# Nanobody mutations against a bacterial DUF1330 protein

The target is a DUF1330 domain-containing protein from bacteria.

Target sequence: MKKCFIGAIAAMSLVFSAMGHAQEIQPRGYMIANYDIKDQAGFQKYMDAAGSLAPKYNGTVTVFNLNAIAVEGHPKSVMAIAEFPSLADAQRFYNSPEYTAAKKFRIASTEGSVILTEGFVPPKQ

Starting nanobody (VHH), numbered sequentially: QVQLVESGGGLVQAEGSLRLSCLVSGDVDGIYILGWYRQAPGKQREFVARIITGRFIQYADSVRGRFTISKDNSKKTLYLQMGSLQPEDTAVYYCRLDSKDTYWGQGTQVTVSS

Predicted starting complex, target first:
Amino acid sequence: MKKCFIGAIAAMSLVFSAMGHAQEIQPRGYMIANYDIKDQAGFQKYMDAAGSLAPKYNGTVTVFNLNAIAVEGHPKSVMAIAEFPSLADAQRFYNSPEYTAAKKFRIASTEGSVILTEGFVPPKQ
Amino acid sequence: QVQLVESGGGLVQAEGSLRLSCLVSGDVDGIYILGWYRQAPGKQREFVARIITGRFIQYADSVRGRFTISKDNSKKTLYLQMGSLQPEDTAVYYCRLDSKDTYWGQGTQVTVSS
């Protein structure tokens, strides 16, 4: 019984060799925020509570700017991006008990948007 | 109203050490980012290190492990401890503060002789 499953997995990998490598290459997940700070003291509480949480979920803050350059439209002034190994990891961070408590300070002290999204996997050259 | 005054630059031999200071005067409400940038002759100004409200520290790859950024809140002073200095570290070093606006100091010269 075990022998047939091993052979099927190997054959599937050979038939779908490009797909087999795709199983190891996953799109990353992103938390992308654009907001204005309306209450500086409240926002400081958010930074104190949330500032070290992303690494605990294998996340990295790759963008945090307080005066992002608005080139088109009417974006808010703060741009923040955190990158995670997957969208599921970004969701796990956002829904974590620690971030759930911390985000209340951000929500109360800012106006704008926060999204979670999956990134692209760039083609191999 | 925010002013940044750098000090502590000078001439130092390769492998030497130097500590830069940046005195922050004036009031800055809310969160802000403090950092160091540098500009070598004939080059564009480049990022060296920054600290966000005392919690997040980032370094340029070229200085990681050799430089240490820190802040003394009681003295309102940002520091850059530079170790294992090389001739390529020769530059004018600028203190920068980001809030709703960006502020720069006038810079302090660091010269590393071979």
């Amino acid at each position: 019984m075990k022998k047939c499953f091993i052979g099927a997995i190997a054959a599937m990998s050979l038939v779908f060799s490009a797909m087999g490598h795709a199983q190891e290459i996953q799109p990353r997940g992103y938390m992308i925020a654009n907001y204005d700070i309306k209450d500086q003291a409240g926002f400081q509480k958010y930074m104190d509570a949330a500032g070290s949480l992303a690494p605990k979920y294998n996340g990295t803050v790759t963008v945090f700017n307080l005066n992002a350059i608005a080139v088109e439209g009417h974006p808010k002034s703060v741009m923040a991006i955190a990158e995670f190994p997957s969208l599921a990891d970004a969701q796990r961070f956002y829904n974590s008990p620690e971030y759930t408590a911390a985000k209340k300070f951000r929500i109360a002290s800012t106006e704008g948007s926060v999204i979670l999204t999956e990134g692209f996997v760039p083609p191999k050259q | 109203q925010v002013q940044l005054v750098e000090s502590g630059g000078g001439l130092v031999q390769a492998e030497g050490s130097l500590r830069l200071s940046c005195l922050v005067s004036g009031d800055v409400d809310g969160i802000y980012i403090l950092g160091w940038y540098r500009q070598a002759p004939g080059k564009q100004r480049e990022f060296v290190a920054r600290i966000i409200t005392g919690r997040f520290i980032q370094y340029a790859d070229s200085v990681r492990g050799r430089f240490t950024i820190s802040k003394d809140n009681s003295k309102k002073t940002l520091y850059l401890q530079m170790g294992s200095l090389q001739p390529e570290d020769t530059a004018v070093y600028y203190c920068r503060l980001d809030s709703k606006d960006t502020y720069w100091g006038q810079g302090t010269q660091v010269t590393v002789s071979s």

All structures and binding effects here come from computation, not from experiment.

## 1. D29V+I31Q+R55Q+Q58Y

The D29V+I31Q+R55Q+Q58Y form of the binder is predicted to grip the target less tightly than the starting design, which remains the working design. In that design, CDR1 residue I31 packs against target F43, Q44 and L66, and CDR2 residue R55 rests on target D48. D29 and Q58 make little or no contact. The variant has no reliable pose, so losing a hydrophobic anchor and a positive charge is only a plausible explanation.

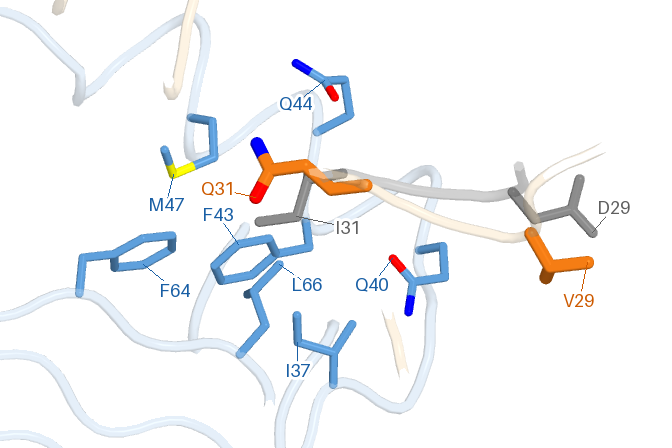
I31Q and D29V laid onto the earlier pose near target Q40, F43 and L66, with old side chains gray, new ones orange and target residues blue. These views use one predicted model apiece and draw its polar contacts as dashes; the discussion ignores those that don't recur across predictions.

## 2. T53Q+D98W

The T53Q+D98W variant is expected to bind far more weakly than the working design. Beforehand, T53 in CDR2 only grazes target Q44, and D98 in CDR3 grazes target L66 and N67. The variant cannot be placed with confidence. Both replacements are larger, tryptophan especially, and may not fit at the rim of the interface.

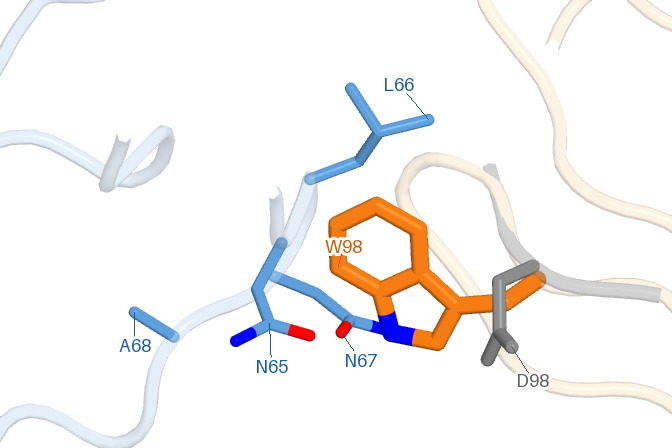
D98W laid onto the earlier pose beside target N65, L66, N67 and A68.

## 3. G30L+D101Y

With G30L+D101Y in place, the binder is predicted to outperform the working design. G30 in CDR1 hardly reaches target Q40, whereas leucine supplies a nonpolar side chain that packs against helical target residues Q40 and A41. Neighboring I31 also gains packing on target Q40. In CDR3, Y101 forms a backbone hydrogen bond to target N67, which D101 only brushes. Either mutation could be responsible, and both are carried forward.

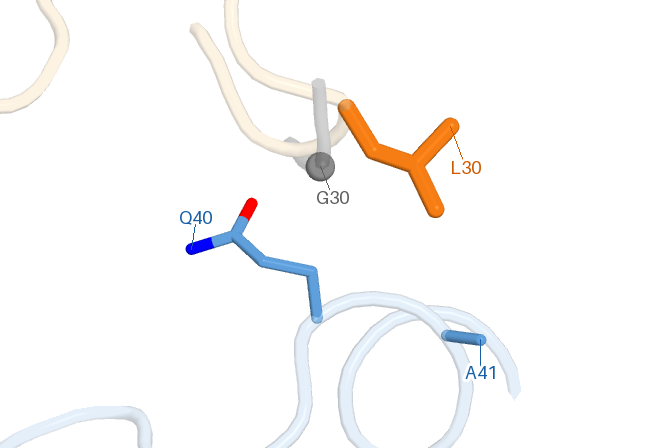
G30L beside target Q40 and A41.

## 4. T53S+F56T

Benchmarked against the working design, the T53S+F56T variant ranks about equally for predicted binding and is not adopted. Shrinking these CDR2 residues removes the packing of T53 on target M47 and of F56 on target M47 and G51. Binder R55 also stops packing on target D48. Binder I31 gains contact with target M47, which may partly compensate.

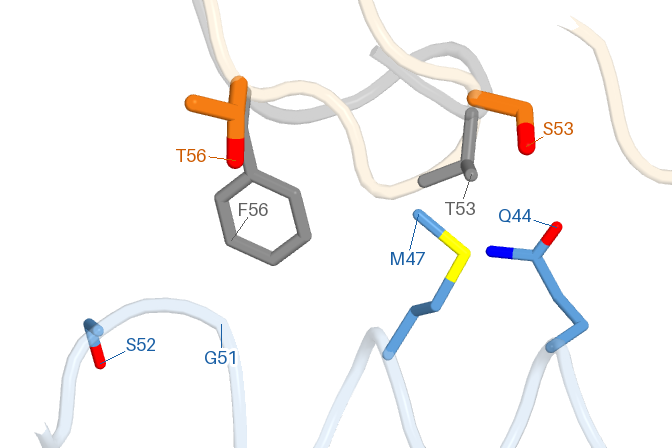
F56T and T53S near target Q44, M47, G51 and S52.

## 5. I52S+K100D

The predicted effect of I52S+K100D on binding is strongly detrimental. In the working design, I52 in CDR2 packs against F64 on a target strand, while K100 in CDR3 only skims target N67. No dependable pose emerges for the variant. A small, polar serine would cover the aromatic ring poorly, although the charge reversal at binder position 100 may also matter.

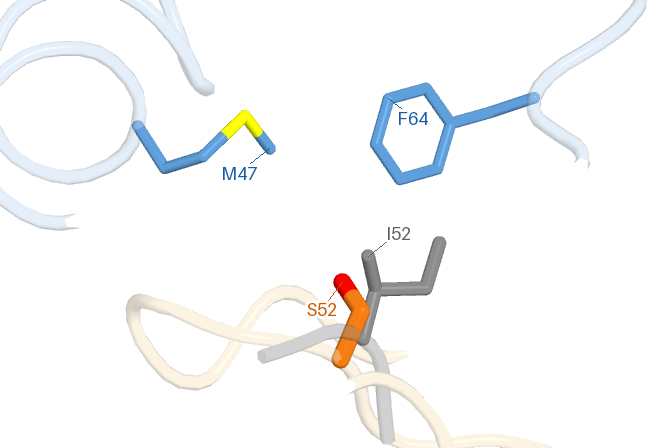
I52S laid onto the earlier pose near target M47 and F64.

## 6. D29P+R55K+F56L+T102V

The D29P+R55K+F56L+T102V form is predicted to grip the target about as tightly as the working design, which stays in place. P29, like D29, only brushes target Q40. K55 still packs on target D48 but lacks the salt bridge that R55 makes. L56 moves from target M47 and G51 to target V61, whose backbone gains a hydrogen bond from binder Q58.

V102 has no hydroxyl and loses the hydrogen bond to target N67. Binder Y101 loses its bond there too, and binder I31 leaves target I37. The new contacts may offset these losses.

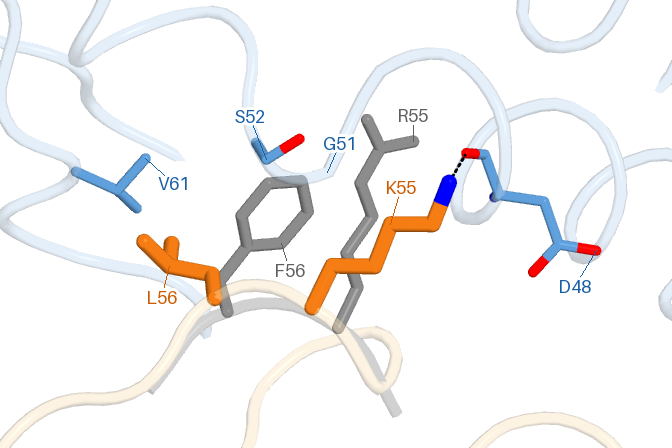
R55K and F56L near target D48, G51 and V61, with the old binder laid onto the new pose.

## 7. Y32V

The Y32V variant is expected to bind on par with the working design and is not kept. This CDR1 position makes only glancing contact with target L66 as either tyrosine or valine, so the ring seems to add little. Binder D29 gains packing on target Q40, with no evident benefit.

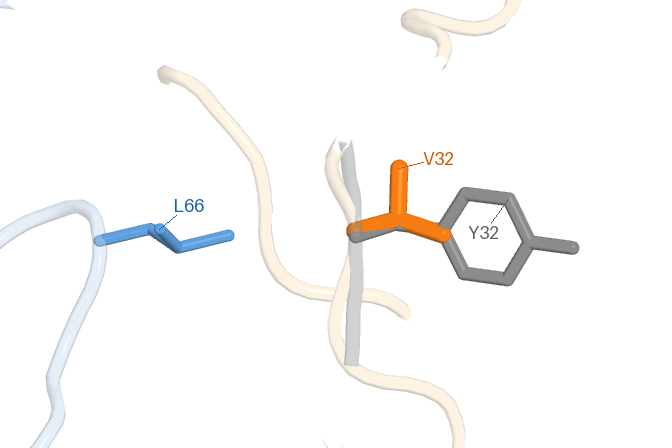
Y32V beside target L66.

## 8. Y32F

With Y32F in place, the binder is expected to roughly match the working design, so tyrosine stays. Phenylalanine keeps the ring, drops the hydroxyl and still only skims target L66. The hydroxyl appears as dispensable as the ring.

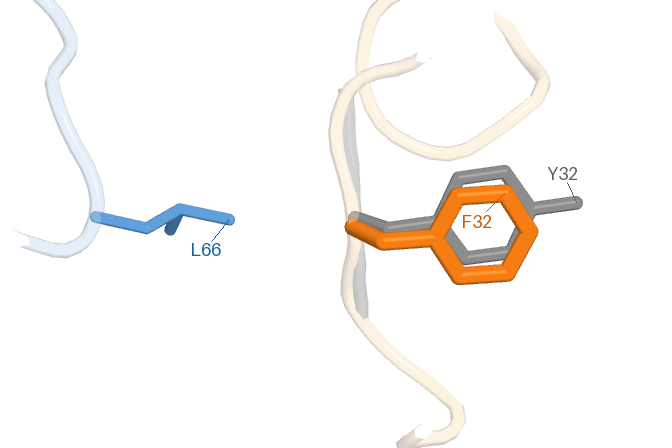
Y32F beside target L66.

## 9. S99T

Compared with the working design, the S99T variant ranks higher for predicted binding, and the mutation is carried forward. Both serine and threonine at this CDR3 position form a backbone hydrogen bond to target N67, so the contacts do not explain the gain. The branched side chain of threonine might steady the loop.

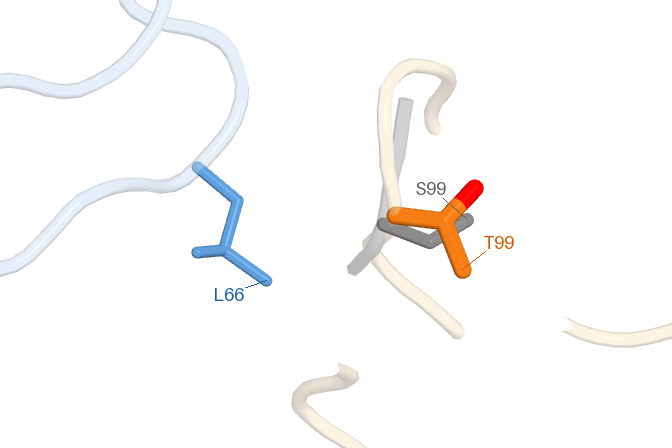
S99T near target L66.

## 10. D29Y+I31V

The computed effect of D29Y+I31V on binding is detrimental. V31 keeps the backbone hydrogen bond to target Q40 and the packing on target I37, Q40, F43 and L66. One carbon shorter than isoleucine, it no longer packs on target Q44. Y29 only grazes target Q40, where D29 packs. Either loss could account for the decline.

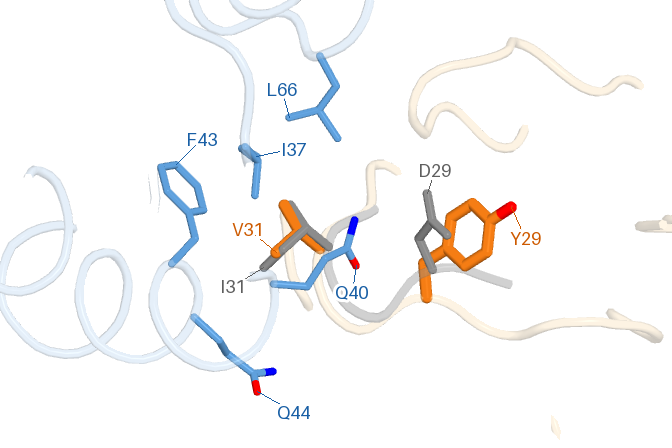
I31V and D29Y near target I37, Q40, F43, Q44 and L66.

## 11. V28I+D29P+R55K+Q58S

The V28I+D29P+R55K+Q58S form is predicted to grip the target more tightly and becomes the working design. Binder positions 28 and 58 make no lasting target contact before or after, and P29 touches target Q40 less than D29 does. K55 packs less against target D48 than R55 does but keeps the salt bridge.

No new contact explains the improvement, though proline may stiffen CDR1. D29P and R55K also appear in design 6, with different partners and no gain, so credit cannot go to any one mutation.

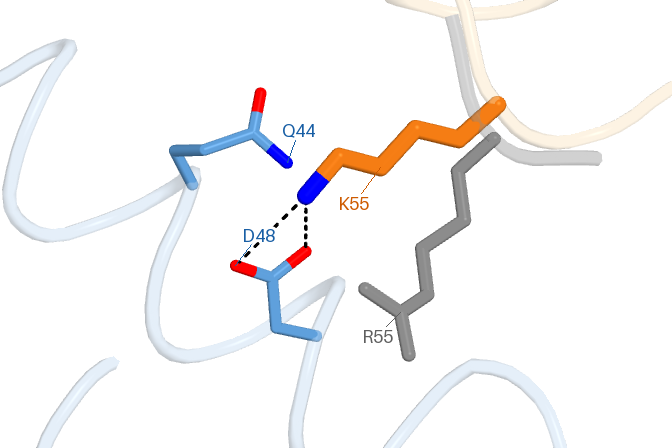
R55K beside target Q44 and D48.

## 12. L30E+Y101H

The L30E+Y101H variant is predicted to bind more weakly than the working design. E30 retains the backbone hydrogen bond to target Q40 and the packing on target Q40 and A41, and it adds a hydrogen bond to the backbone of target A41. H101 retains the backbone bond to target N67. The contacts leave the decline unexplained, but stripping water from a charged glutamate may cost more than the new bond returns.

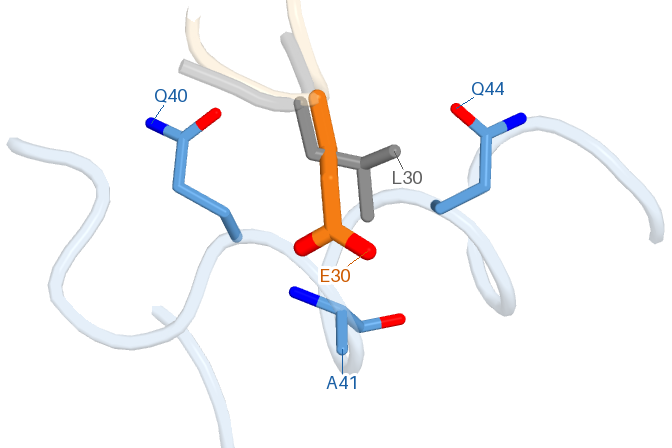
L30E near target Q40, A41 and Q44.

## 13. I52F+K55S+F56Q+K100T

With I52F+K55S+F56Q+K100T in place, the binder is predicted to underperform the working design. F52 keeps contact with target F64 and also reaches target M47, while Q56 gives up target M47 and packs only on target G51. S55 is short and uncharged, and the salt bridge to target D48 disappears. Binder position 100 stays marginal, near target L66 and N67. The lost charge pair is a reasonable suspect but is not tested alone.

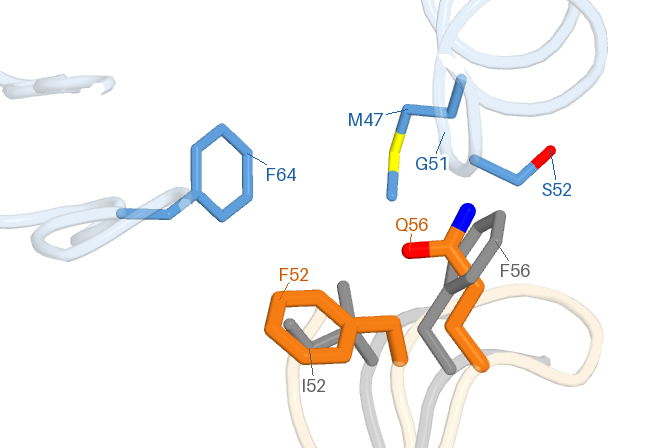
F56Q and I52F near target M47, G51, S52 and F64.

## 14. Y32V

Benchmarked against the current working design, the Y32V variant ranks about equally for predicted binding and is set aside. As in design 7, both side chains only brush target L66. The mutations adopted since then do not appear to make this position more important.

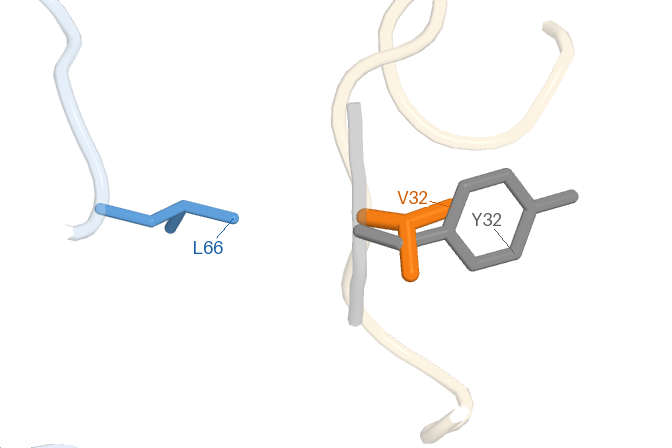
Y32V next to target L66.

## 15. T53R+F56L

The modelled effect of T53R+F56L on binding is detrimental. T53 hardly touches target Q44, whereas R53 packs on target Q44 and M47 and forms a salt bridge with target D48. Binder I31 and I52 gain packing on target M47, and binder R50 hydrogen-bonds to the backbone of target F64.

L56, however, loses the packing of F56 on target M47 and G51. Designs 4 and 6 tolerate replacing F56, so this is an incomplete explanation. Here, added contacts do not translate into better predicted binding.

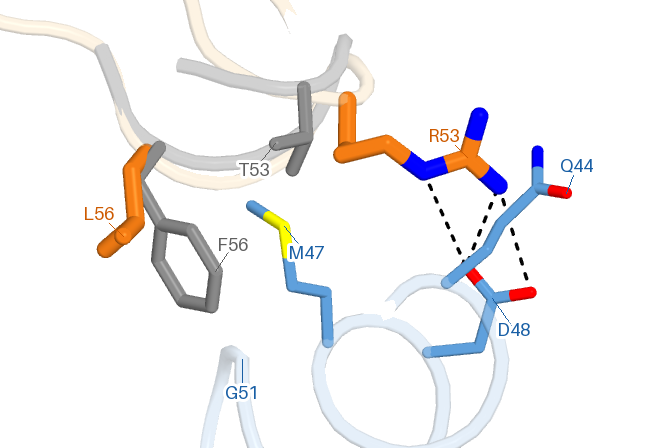
T53R and F56L near target Q44, M47, D48 and G51, with the old binder laid onto the new pose.

## 16. L30D

The L30D form is predicted to grip the target less tightly than the working design. D30 keeps the backbone hydrogen bond and packing with target Q40 but no longer packs on target A41. Binder P29 gains contact with target Q40 without making up the difference. This single mutation suggests that the spot prefers nonpolar leucine to a carboxylate, which also fits design 12.

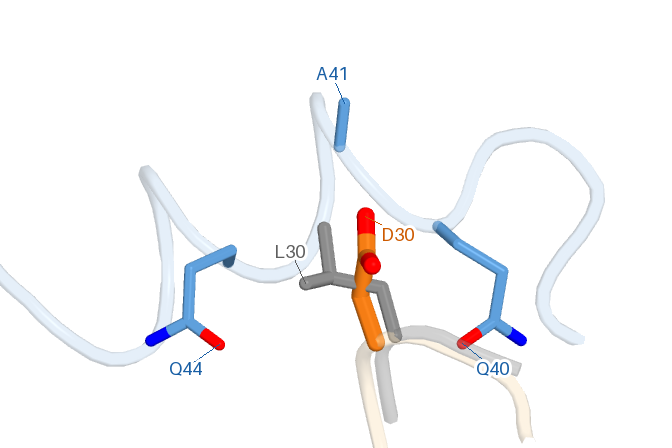
L30D near target Q40, A41 and Q44.

## 17. P29S+L30N+T53E+K55S

The P29S+L30N+T53E+K55S variant is expected to bind far more weakly than the working design, and its pose is too uncertain to read contacts from. It replaces the leucine that covers target Q40 and A41 and the lysine that pairs with target D48. The original P29 and T53 touch the target only lightly, but serine may loosen CDR1 and glutamate may repel target D48. These possibilities cannot be separated.

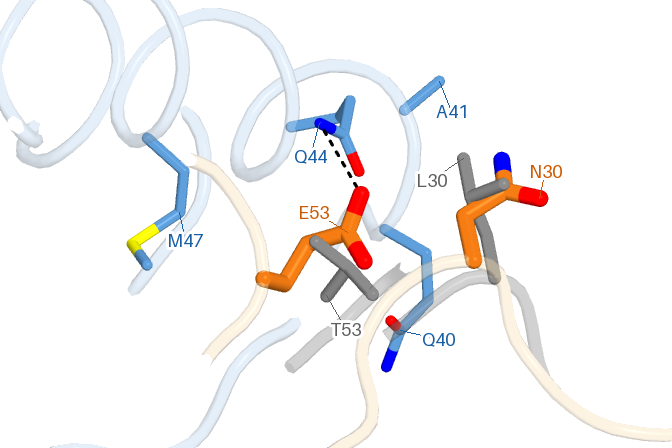
L30N and T53E near target Q40, A41, Q44 and M47.

## 18. L30S+I33L

With L30S+I33L in place, the binder is expected to underperform the working design. S30 keeps the backbone hydrogen bond to target Q40 but loses the packing on target Q40 and A41. In the same loop, L33 packs on target F64 and L66 just as I33 does. The lost leucine packing is the likelier cause, although the change of shape at binder position 33 could contribute.

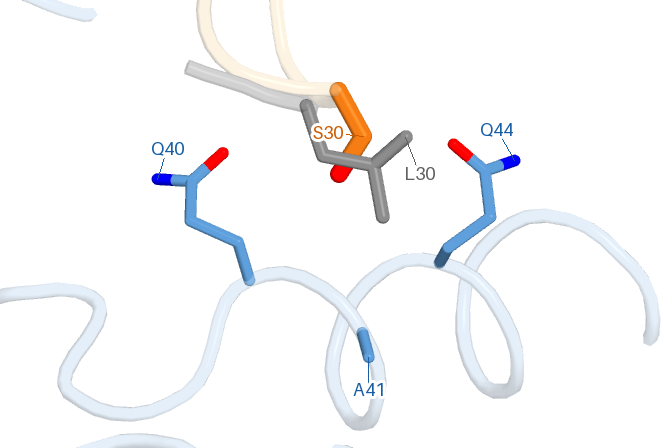
L30S near target Q40, A41 and Q44.

## 19. T53I

Set against the working design, the T53I variant ranks about equally for predicted binding and is not adopted. T53 only grazes target Q44, while the more hydrophobic isoleucine packs on target M47. Binder F56 already covers that methionine in the working design, which may be why the extra contact brings no clear benefit.

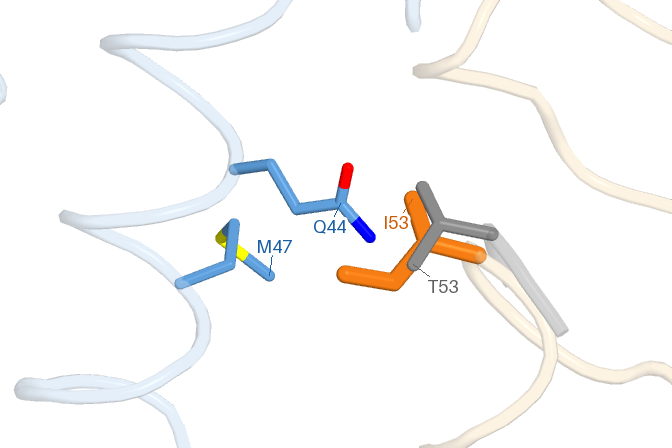
T53I near target Q44 and M47.

## Final design

The best design overall is design 11, which carries V28I+D29P+G30L+R55K+Q58S+S99T+D101Y relative to the start. It ranks far above the starting nanobody for predicted binding, and its modelled interface is moderately confident.

Final sequence: QVQLVESGGGLVQAEGSLRLSCLVSGDIPLIYILGWYRQAPGKQREFVARIITGKFISYADSVRGRFTISKDNSKKTLYLQMGSLQPEDTAVYYCRLDTKYTYWGQGTQVTVSS

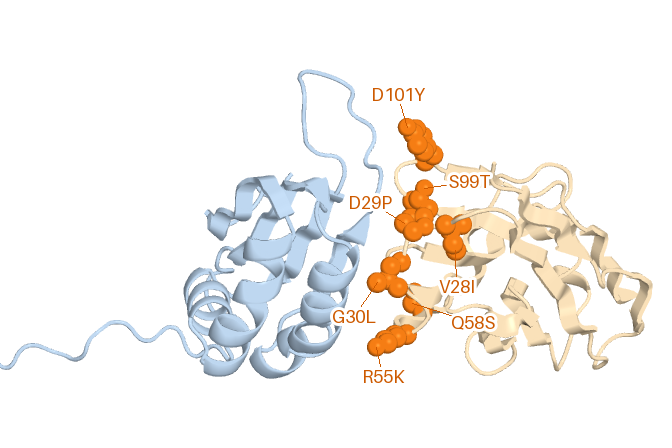
The whole final complex, with the target pale blue, the binder pale orange and side chains that differ from the start as orange spheres.

## What the target wants from a binder

The predictions favor aliphatic side chains at the center of the interface. Binder L30 covers target Q40 and A41, and binder I31 packs among target I37, Q40, F43, Q44 and L66. Both also hydrogen-bond to target Q40 through their backbones. Binder I33 covers target F64 and L66, and binder I52 adds packing on target F64.

Around that center, they favor a positive residue at binder position 55, lysine or arginine, opposite target D48. Binder F56 covers target M47 and G51, though smaller residues are tolerated in some combinations. In CDR3, T99, Y101 and T102 hydrogen-bond to target N67, the first two through their backbones, and threonine is preferred to serine at position 99. Binder position 32 accepts tyrosine, phenylalanine or valine, and position 53 accepts isoleucine as readily as threonine.

The predictions argue most directly against aspartate at binder position 30. With evidence only from combined mutations, they also discourage other polar residues there, replacing I31 or I52, removing the charge at position 55, long polar or charged residues at position 53, and tryptophan at position 98.